The target was a DUF167 domain-containing protein from the fungal family Chaetomiaceae, and its sequence here may represent just one domain.

Target sequence: MASRAIWYELAAKQAARNTLFLRCDITTGAPTSRQGIIAITEPAIKISVAAPARERRANHAVVKVLAEALNLRESNVQIIRGIKSRVKTFTAQGWWIDEPGEDRCLRRVLEYLEEARLNGGRRR

The site combined a helical face near the C-terminus with a neighbouring strand and loop. The binder was a nanobody, numbered sequentially along its chain rather than by an antibody scheme.

Starting nanobody: QVQLVESGGGLVQAGGSLRLSCAASGSNFSRLAFGWYRQAPGKQRELVAAIFSSSLTFYADSVKGRFTLSRDNAKNTVYLQMNSLKPEDTAVYYCNVFSRRTYWGQGTQVTVSS

Computed backbone of the complex, before any changes:
Amino acid sequence: MASRAIWYELAAKQAARNTLFLRCDITTGAPTSRQGIIAITEPAIKISVAAPARERRANHAVVKVLAEALNLRESNVQIIRGIKSRVKTFTAQGWWIDEPGEDRCLRRVLEYLEEARLNGGRRR
Amino acid sequence: QVQLVESGGGLVQAGGSLRLSCAASGSNFSRLAFGWYRQAPGKQRELVAAIFSSSLTFYADSVKGRFTLSRDNAKNTVYLQMNSLKPEDTAVYYCNVFSRRTYWGQGTQVTVSS
């Protein structure tokens, strides 16, 4: 299949947790009025952050955007690929991701991301 | 401020096809994501498929491979092509803005006989 922005891996062992993967395309230094989730596309979730193009600040800003959108703690979202790259991959874990059902999980992810996109990147 | 009208339902034999239309009026069509939902008697309304402004799509497992969702921003219309219909697909089908609970229209009845 063509690359996906969002995919899910069921825990392989009982002690492991289900994991959601998010491929993101990041724009840094954006105006504050445009920060957040900009578009949900087939290859990547497009995200804008006001943070400057510095590795730590940009990556942390994206973690915050994703955690807020997905109703997760920041500690549940981690960058795993593309630390110094515009295209980055994050993992997410949490109670609603651990519940059985890939279809249910993906639907909820898409609902959360679209809601955040419409609300300017903040979920409350 | 988006008003949506569903059409295209009807009676069809199992294995048949129908194409549902969701005509939108008002502003912001091209910016919004849309979902098709269905409600069978005695059941809760469920999301069947969604299409995003980027044209990314989502399908519930029960319809994946049989239903195809598309949008035409020039005509402000979303389409649901339903193939290989089963009696279990019998329901009233509704179109709505995805991820937000808004006003529900009358829907369009789809009845699949064996």
């Amino acid at each position: 299949m063509a690359s996906r922005a969002i995919w899910y891996e069921l825990a392989a062992k009982q002690a492991a947790r289900n994991t959601l993967f998010l491929r993101c395309d990041i724009t840094t230094g954006a105006p504050t009025s445009r920060q957040g989730i900009i578009a949900i596309t087939e290859p990547a979730i497009k995200i804008s952050v006001a943070a400057p193009a510095r590795e730590r600040r940009a990556n942390h800003a994206v973690v915050k955007v994703l955690a807020e959108a997905l109703n997760l703690r920041e500690s549940n979202v981690q960058i795993i690929r593309g630390i110094k790259s515009r295209v980055k991959t994050f993992t997410a874990q949490g109670w609603w991701i651990d519940e059985p059902g890939e279809d249910r999980c993906l639907r909820r992810v898409l609902e959360y991301l679209e809601e955040a996109r419409l609300n300017g990147g903040r979920r409350r | 401020q988006v008003q949506l009208v569903e059409s295209g339902g009807g009676l069809v034999q199992a294995g048949g096809s129908l194409r549902l239309s969701c005509a939108a009026s008002g502003s912001n069509f091209s910016r919004l994501a849309f979902g098709w939902y269905r409600q069978a008697p005695g059941k809760q309304r469920e999301l069947v498929a969604a299409i995003f402004s980027s044209s990314l799509t989502f399908y519930a497992d029960s319809v994946k491979g049989r239903f195809t969702l598309s949008r035409d921003n020039a005509k402000n219309t979303v389409y649901l092509q339903m193939n290989s219909l089963k009696p279990e697909d019998t329901a009233v089908y509704y179109c709505n803005v995805f991820s937000r609970r808004t006003y529900w229209g009358q829907g369009t009845q789809v009845t699949v006989s064996s």

All structures and binding effects described here were computed, not measured. Each round altered the reference, meaning the best design so far. Changed residues always belong to the nanobody, and their partners to the target.

The first round put glutamate in place of Arg31, serine in place of Ala33 and serine in place of Arg100. In the predictions, this appeared to compromise binding badly. Arg31 had hydrogen-bonded to target Arg117 through backbone, Ala33 had rested on Glu114, and Arg100 had touched Leu118 and bonded to Asn119. The variant had no reliable pose to explain the loss.

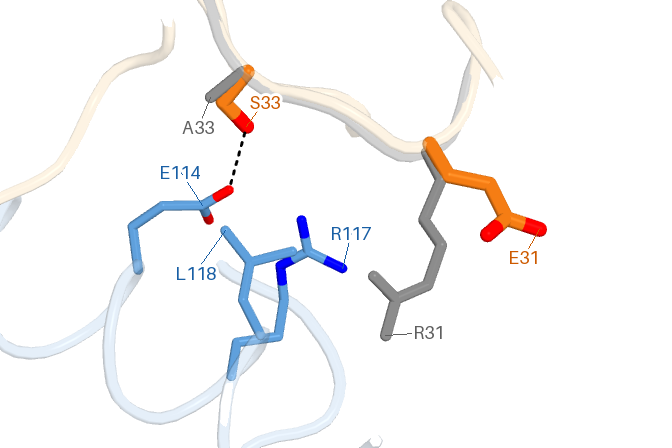
Glutamate for Arg31 and serine for Ala33 near target Glu114, Arg117 and Leu118, with old side chains gray, new ones orange and target residues blue. Each close-up shows one of several predicted models, with close polar atoms joined by dashes; a bond that most other predictions lack is treated as absent in the text.

Next came arginine in place of Ser53, asparagine in place of Ser54 and tyrosine in place of Phe58, all in CDR2. The prediction classed them as strongly affinity-reducing. Ser54 had hydrogen-bonded to the backbone of target Ile40, and Phe58 had leaned on Leu110. Ser53 had grazed Arg117, so arginine might have met repulsion, though the new pose was uncertain.

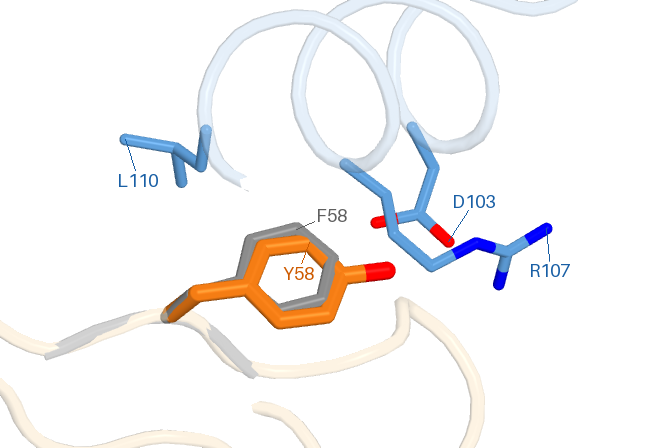
Tyrosine for Phe58, overlaid on the reference pose near target Asp103, Arg107 and Leu110.

Round three tried valine in place of both Leu56 and Phe58, and leucine in place of Phe98. Of the two designs, the reference was by far the better predicted binder. Leu56 had covered target Ile40, Thr41 and Glu42, while both phenylalanines met Leu110. Smaller side chains may have left this surface underfilled, but no dependable pose emerged.

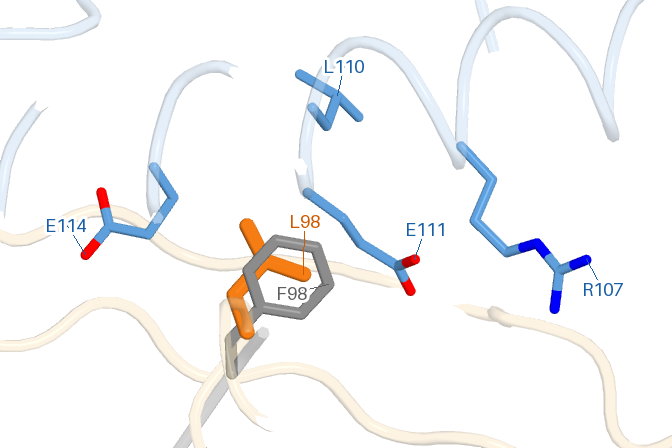
Leucine for Phe98 near target Arg107, Leu110, Glu111 and Glu114.

With valine in place of Ser54, tyrosine in place of Phe58 and isoleucine in place of Phe98, binding was expected to fall steeply. Tyr58 kept target Leu110 and added a hydrogen bond to Asp103. However, Val54 lacked serine's bond to Ile40, Ile98 no longer reached Leu110, and the neighbouring CDR3 residues Ser99 and Arg100 lost their packing. Those losses probably outweighed the new bond.

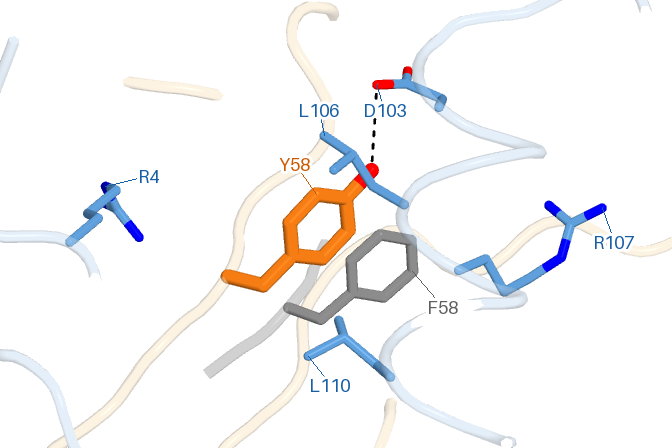
Tyrosine for Phe58 near target Asp103, Leu106, Arg107 and Leu110.

Round five put valine in place of Phe52 and histidine in place of Ser54. Predicted affinity was far lower than the reference's. Phe52 had spanned strand and helix, touching target Ile40, Leu110 and Glu114. Valine was probably too short for that job, although the variant could not be placed with confidence.

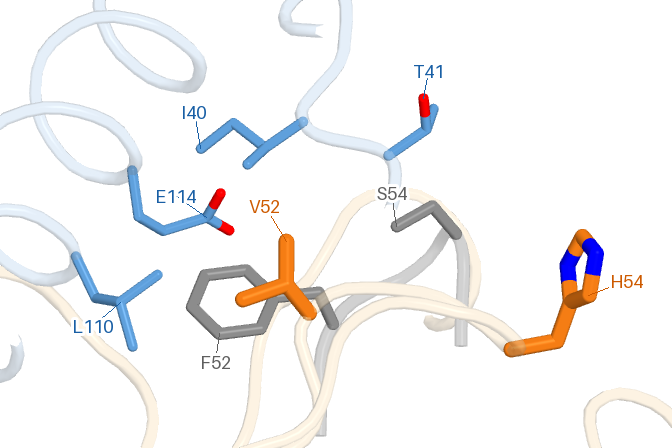
Valine for Phe52 and histidine for Ser54 near target Ile40, Thr41, Leu110 and Glu114.

Glutamate in place of Ala33, with leucine in place of both Phe58 and Tyr59, appeared to weaken modelled binding severely. No clear pose resulted. Ala33 had sat against target Glu114, where another acid would plausibly be repelled. Phe58's ring was also taken from Leu110, while Tyr59 had made no steady contact.

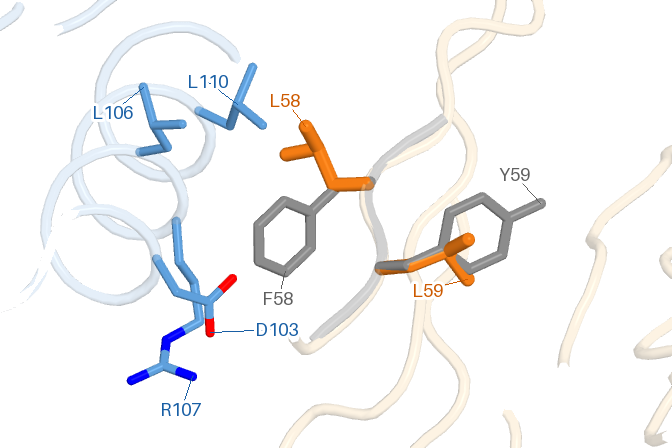
Leucines for Phe58 and Tyr59, overlaid on the reference pose near target Asp103, Arg107 and Leu110.

Round seven combined methionine in place of Leu32, serine in place of Ala33 and tryptophan in place of Phe98. The set was predicted to be strongly affinity-reducing. Leu32 had rested on target Leu118, and Phe98 against Leu110, Glu111 and Glu114. Tryptophan may have crowded the helix, but the pose was too doubtful to tell.

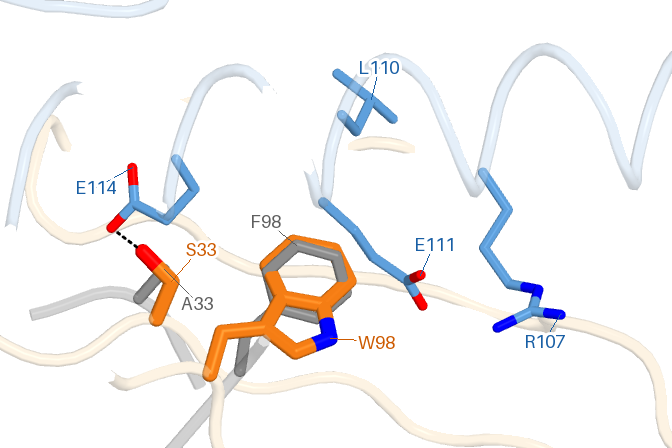
Tryptophan for Phe98 and serine for Ala33 near target Leu110, Glu111 and Glu114.

Between the reference and a variant with asparagine in place of Ser54 and glycine in place of Phe58, the prediction heavily favored the reference. The variant found no convincing placement. Glycine left no side chain to cover target Leu110, and asparagine may not have reproduced serine's short reach to the Ile40 backbone.

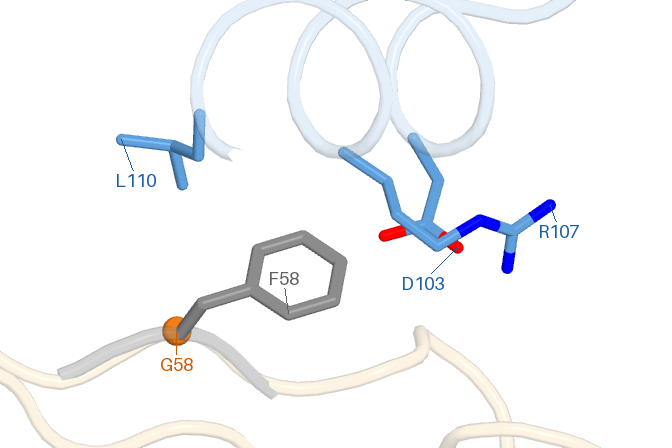
Glycine for Phe58, overlaid on the reference pose near target Asp103, Arg107 and Leu110.

For arginine in place of Phe52 and tryptophan in place of Phe58, the model expected binding to drop sharply. Both original rings had lain on target Leu110. A charge and a bulkier ring could each have disturbed that nonpolar patch, though the binding geometry remained unresolved.

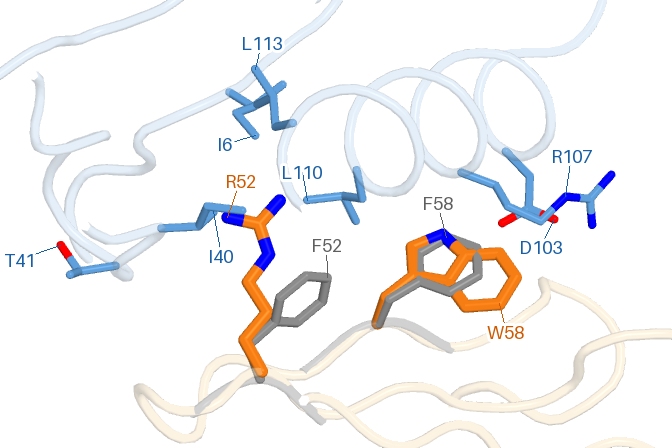
Arginine for Phe52 and tryptophan for Phe58, overlaid on the reference pose near target Ile40, Arg107 and Leu110.

Round ten used isoleucine in place of Ala33, tryptophan in place of Phe52 and glycine in place of Ser99. Computed affinity was much lower, with no trustworthy pose. All three original residues had touched target Glu114, and enlarging two of them may have overfilled the space around it.

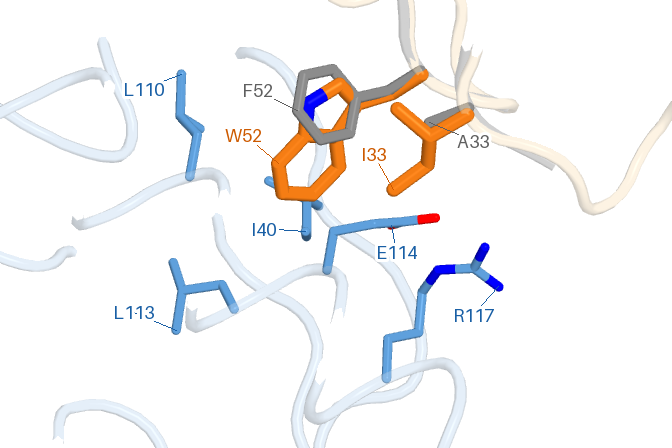
Tryptophan for Phe52 and isoleucine for Ala33, overlaid on the reference pose near target Ile40, Leu110 and Glu114.

Serine in place of Ala33, glycine in place of Ser99 and aspartate in place of Thr102 appeared to boost predicted binding. Ser33 kept alanine's packing on target Glu114 and added a hydrogen bond, as a small hydroxyl beside a carboxylate can. Gly99 only brushed the helix where serine had packed, and position 102 still had no steady partner. Framework Tyr37 also gained a hydrogen bond to Glu111. The new bonds plausibly helped, though no change was tested alone. This variant became the reference.

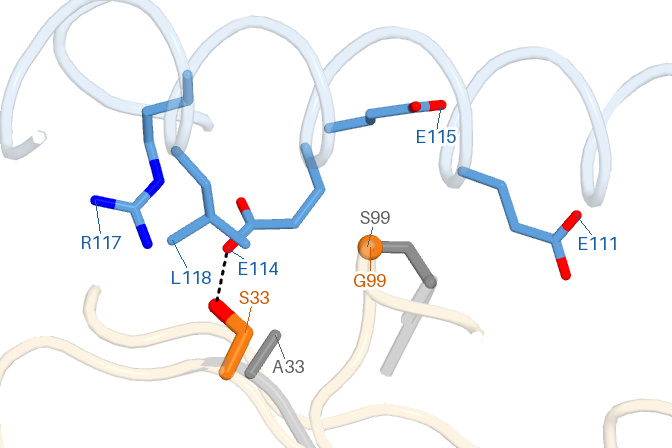
Glycine for Ser99 and serine for Ala33 near target Glu111, Glu114, Glu115 and Leu118.

Round twelve put glutamate in place of Arg31 and aspartate in place of Ser53. The prediction classed the pair as affinity-enhancing. Glu31 retained the backbone hydrogen bond to target Arg117, and Asp53 turned a glancing contact with that arginine into a salt bridge. Matching its positive charge seemingly outweighed bringing Asp53 near the acidic Glu114. Both changes were carried forward.

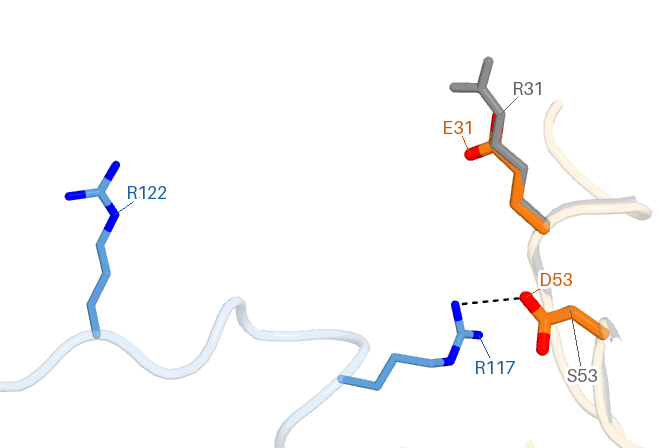
Glutamate for Arg31 and aspartate for Ser53 near target Arg117 and Arg122.

Then came phenylalanine in place of Leu56, histidine in place of Phe58 and serine in place of Arg100. Of the two designs, the variant was the better predicted binder. Phe56 kept leucine's contacts with target Ile40, Thr41 and Glu42 and also reached Ser3. His58 stayed on Leu110 but let go of Arg107, while Ser100 lost the Asn119 bond and only skimmed Leu118. The broader ring at 56 may have paid for these losses. All three changes entered the reference.

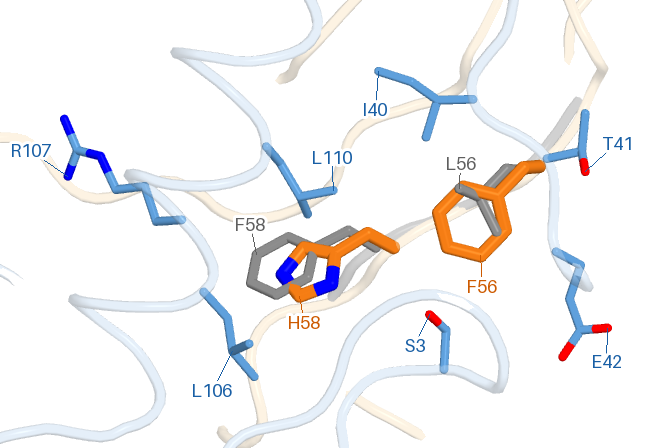
Phenylalanine for Leu56 and histidine for Phe58 near target Ser3, Ile40, Thr41, Glu42 and Leu110.

With asparagine in place of Ser33, alanine in place of Ser54 and leucine in place of Phe56, binding was expected to fall a long way. Asn33 still bonded to target Glu114, but Ala54 had no hydroxyl for the Ile40 backbone, and Leu56 fell short of Ser3. Asp53 also lost its salt bridge and Phe52 its contact with Glu114, suggesting that CDR2 had loosened as a whole.

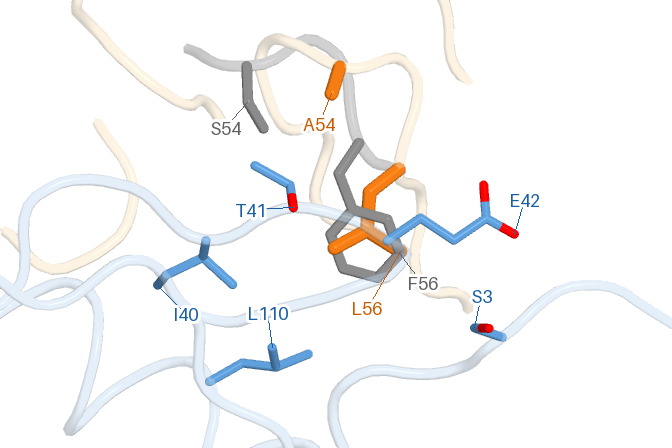
Leucine for Phe56 and alanine for Ser54 near target Ser3, Ile40, Thr41 and Glu42.

Round fifteen tried asparagine in place of both Leu32 and Asp102, and phenylalanine in place of His58. Predicted affinity was lower than the reference's. Phe58 regained target Arg107, which also formed a salt bridge with framework Glu46 and a backbone hydrogen bond with Leu47. Positions 32 and 102 remained largely out of contact. The contacts did not explain the decline.

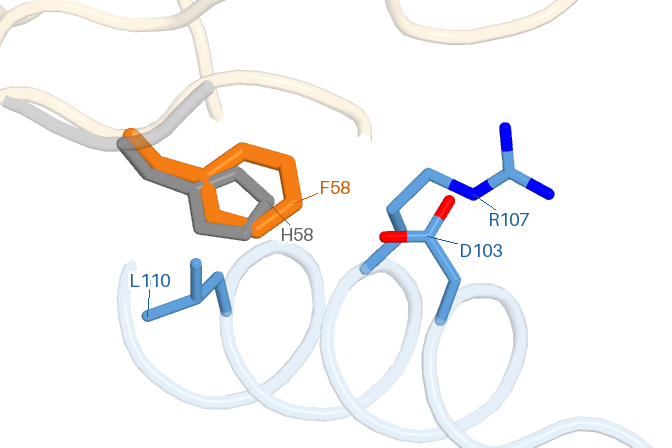
Phenylalanine for His58 near target Asp103, Arg107 and Leu110.

Phenylalanine in place of Leu32, tyrosine in place of Ser33 and arginine in place of Tyr103 appeared to compromise modelled binding heavily. Positions 32 and 103 had little contact before or after. Tyr33 spread across target Ile40, Glu114 and Arg117 but lacked serine's hydrogen bond. The pose shifted, parting Tyr37 from Glu111 and Phe52 from Glu114, perhaps because the ring was too large for its space.

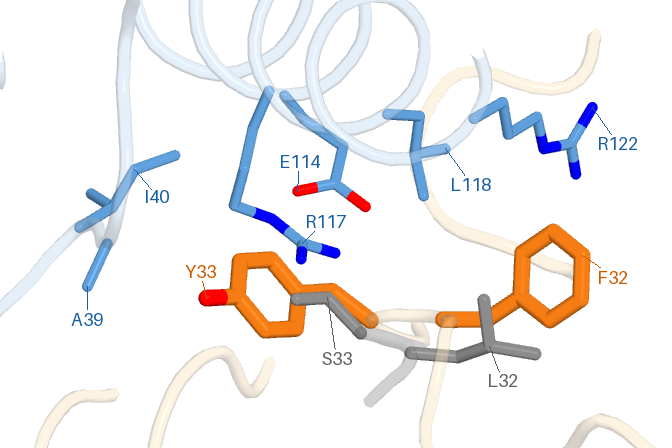
Tyrosine for Ser33 and phenylalanine for Leu32 near target Ile40, Glu114, Arg117 and Leu118.

Round seventeen put glutamate in place of both Phe52 and Phe98, and alanine in place of Val97. These changes were predicted to be strongly affinity-reducing, and left no credible pose. Val97 had hardly met target Leu118, but both rings had covered Leu110 and Glu114. Acids there would probably sacrifice nonpolar packing and face like charges.

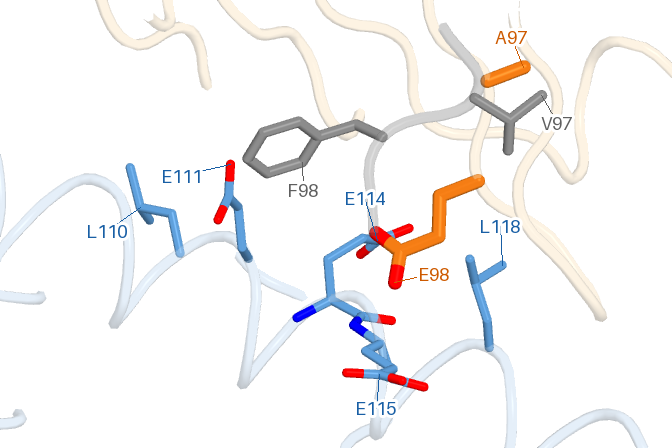
Glutamate for Phe98 and alanine for Val97, overlaid on the reference pose near target Leu110, Glu111, Glu114 and Leu118.

The best design overall came from round thirteen, with a confidently modelled interface and far better predicted binding than the start. It carried Glu31, Ser33, Asp53, Phe56, His58, Gly99, Ser100 and Asp102. These included all three changes that had fared so poorly together in round one, so their effects seemingly depended on the surrounding sequence.

Final nanobody: QVQLVESGGGLVQAGGSLRLSCAASGSNFSELSFGWYRQAPGKQRELVAAIFDSSFTHYADSVKGRFTLSRDNAKNTVYLQMNSLKPEDTAVYYCNVFGSRDYWGQGTQVTVSS

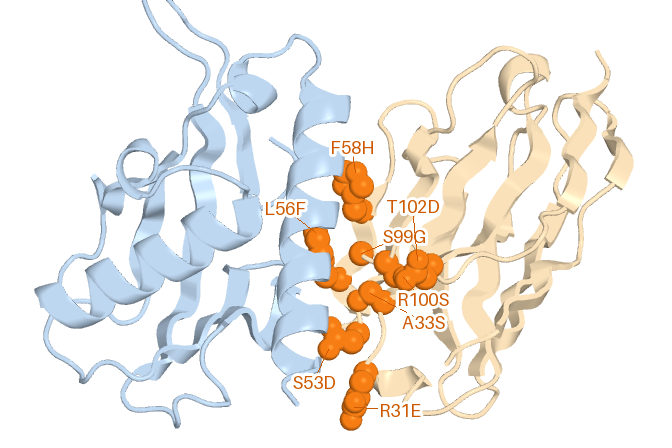
The final complex, with the target pale blue, the nanobody pale orange and side chains that differ from the start as orange spheres.

The predictions favored a ring of aromatic side chains around target Leu110: Phe52, which also reached Ile40, together with Phe98 and His58. Along the strand and loop, they favored Ser54 bonding to the Ile40 backbone and Phe56 lying across Thr41, Glu42 and Ser3. The helix's charged residues suited specific partners: a small hydroxyl at 33 for Glu114, Tyr37 for Glu111, Arg101 for Glu115, and aspartate at 53 for Arg117, with Glu31 alongside.

They disfavored every variant that replaced Phe52, Ser54 or Phe98, or put anything larger than serine at 33. Because changes always came in groups, these were patterns rather than isolated effects. Even so, they argued against stripping or charging the rings over Leu110, crowding Glu114, or trading established packing for an extra hydrogen bond.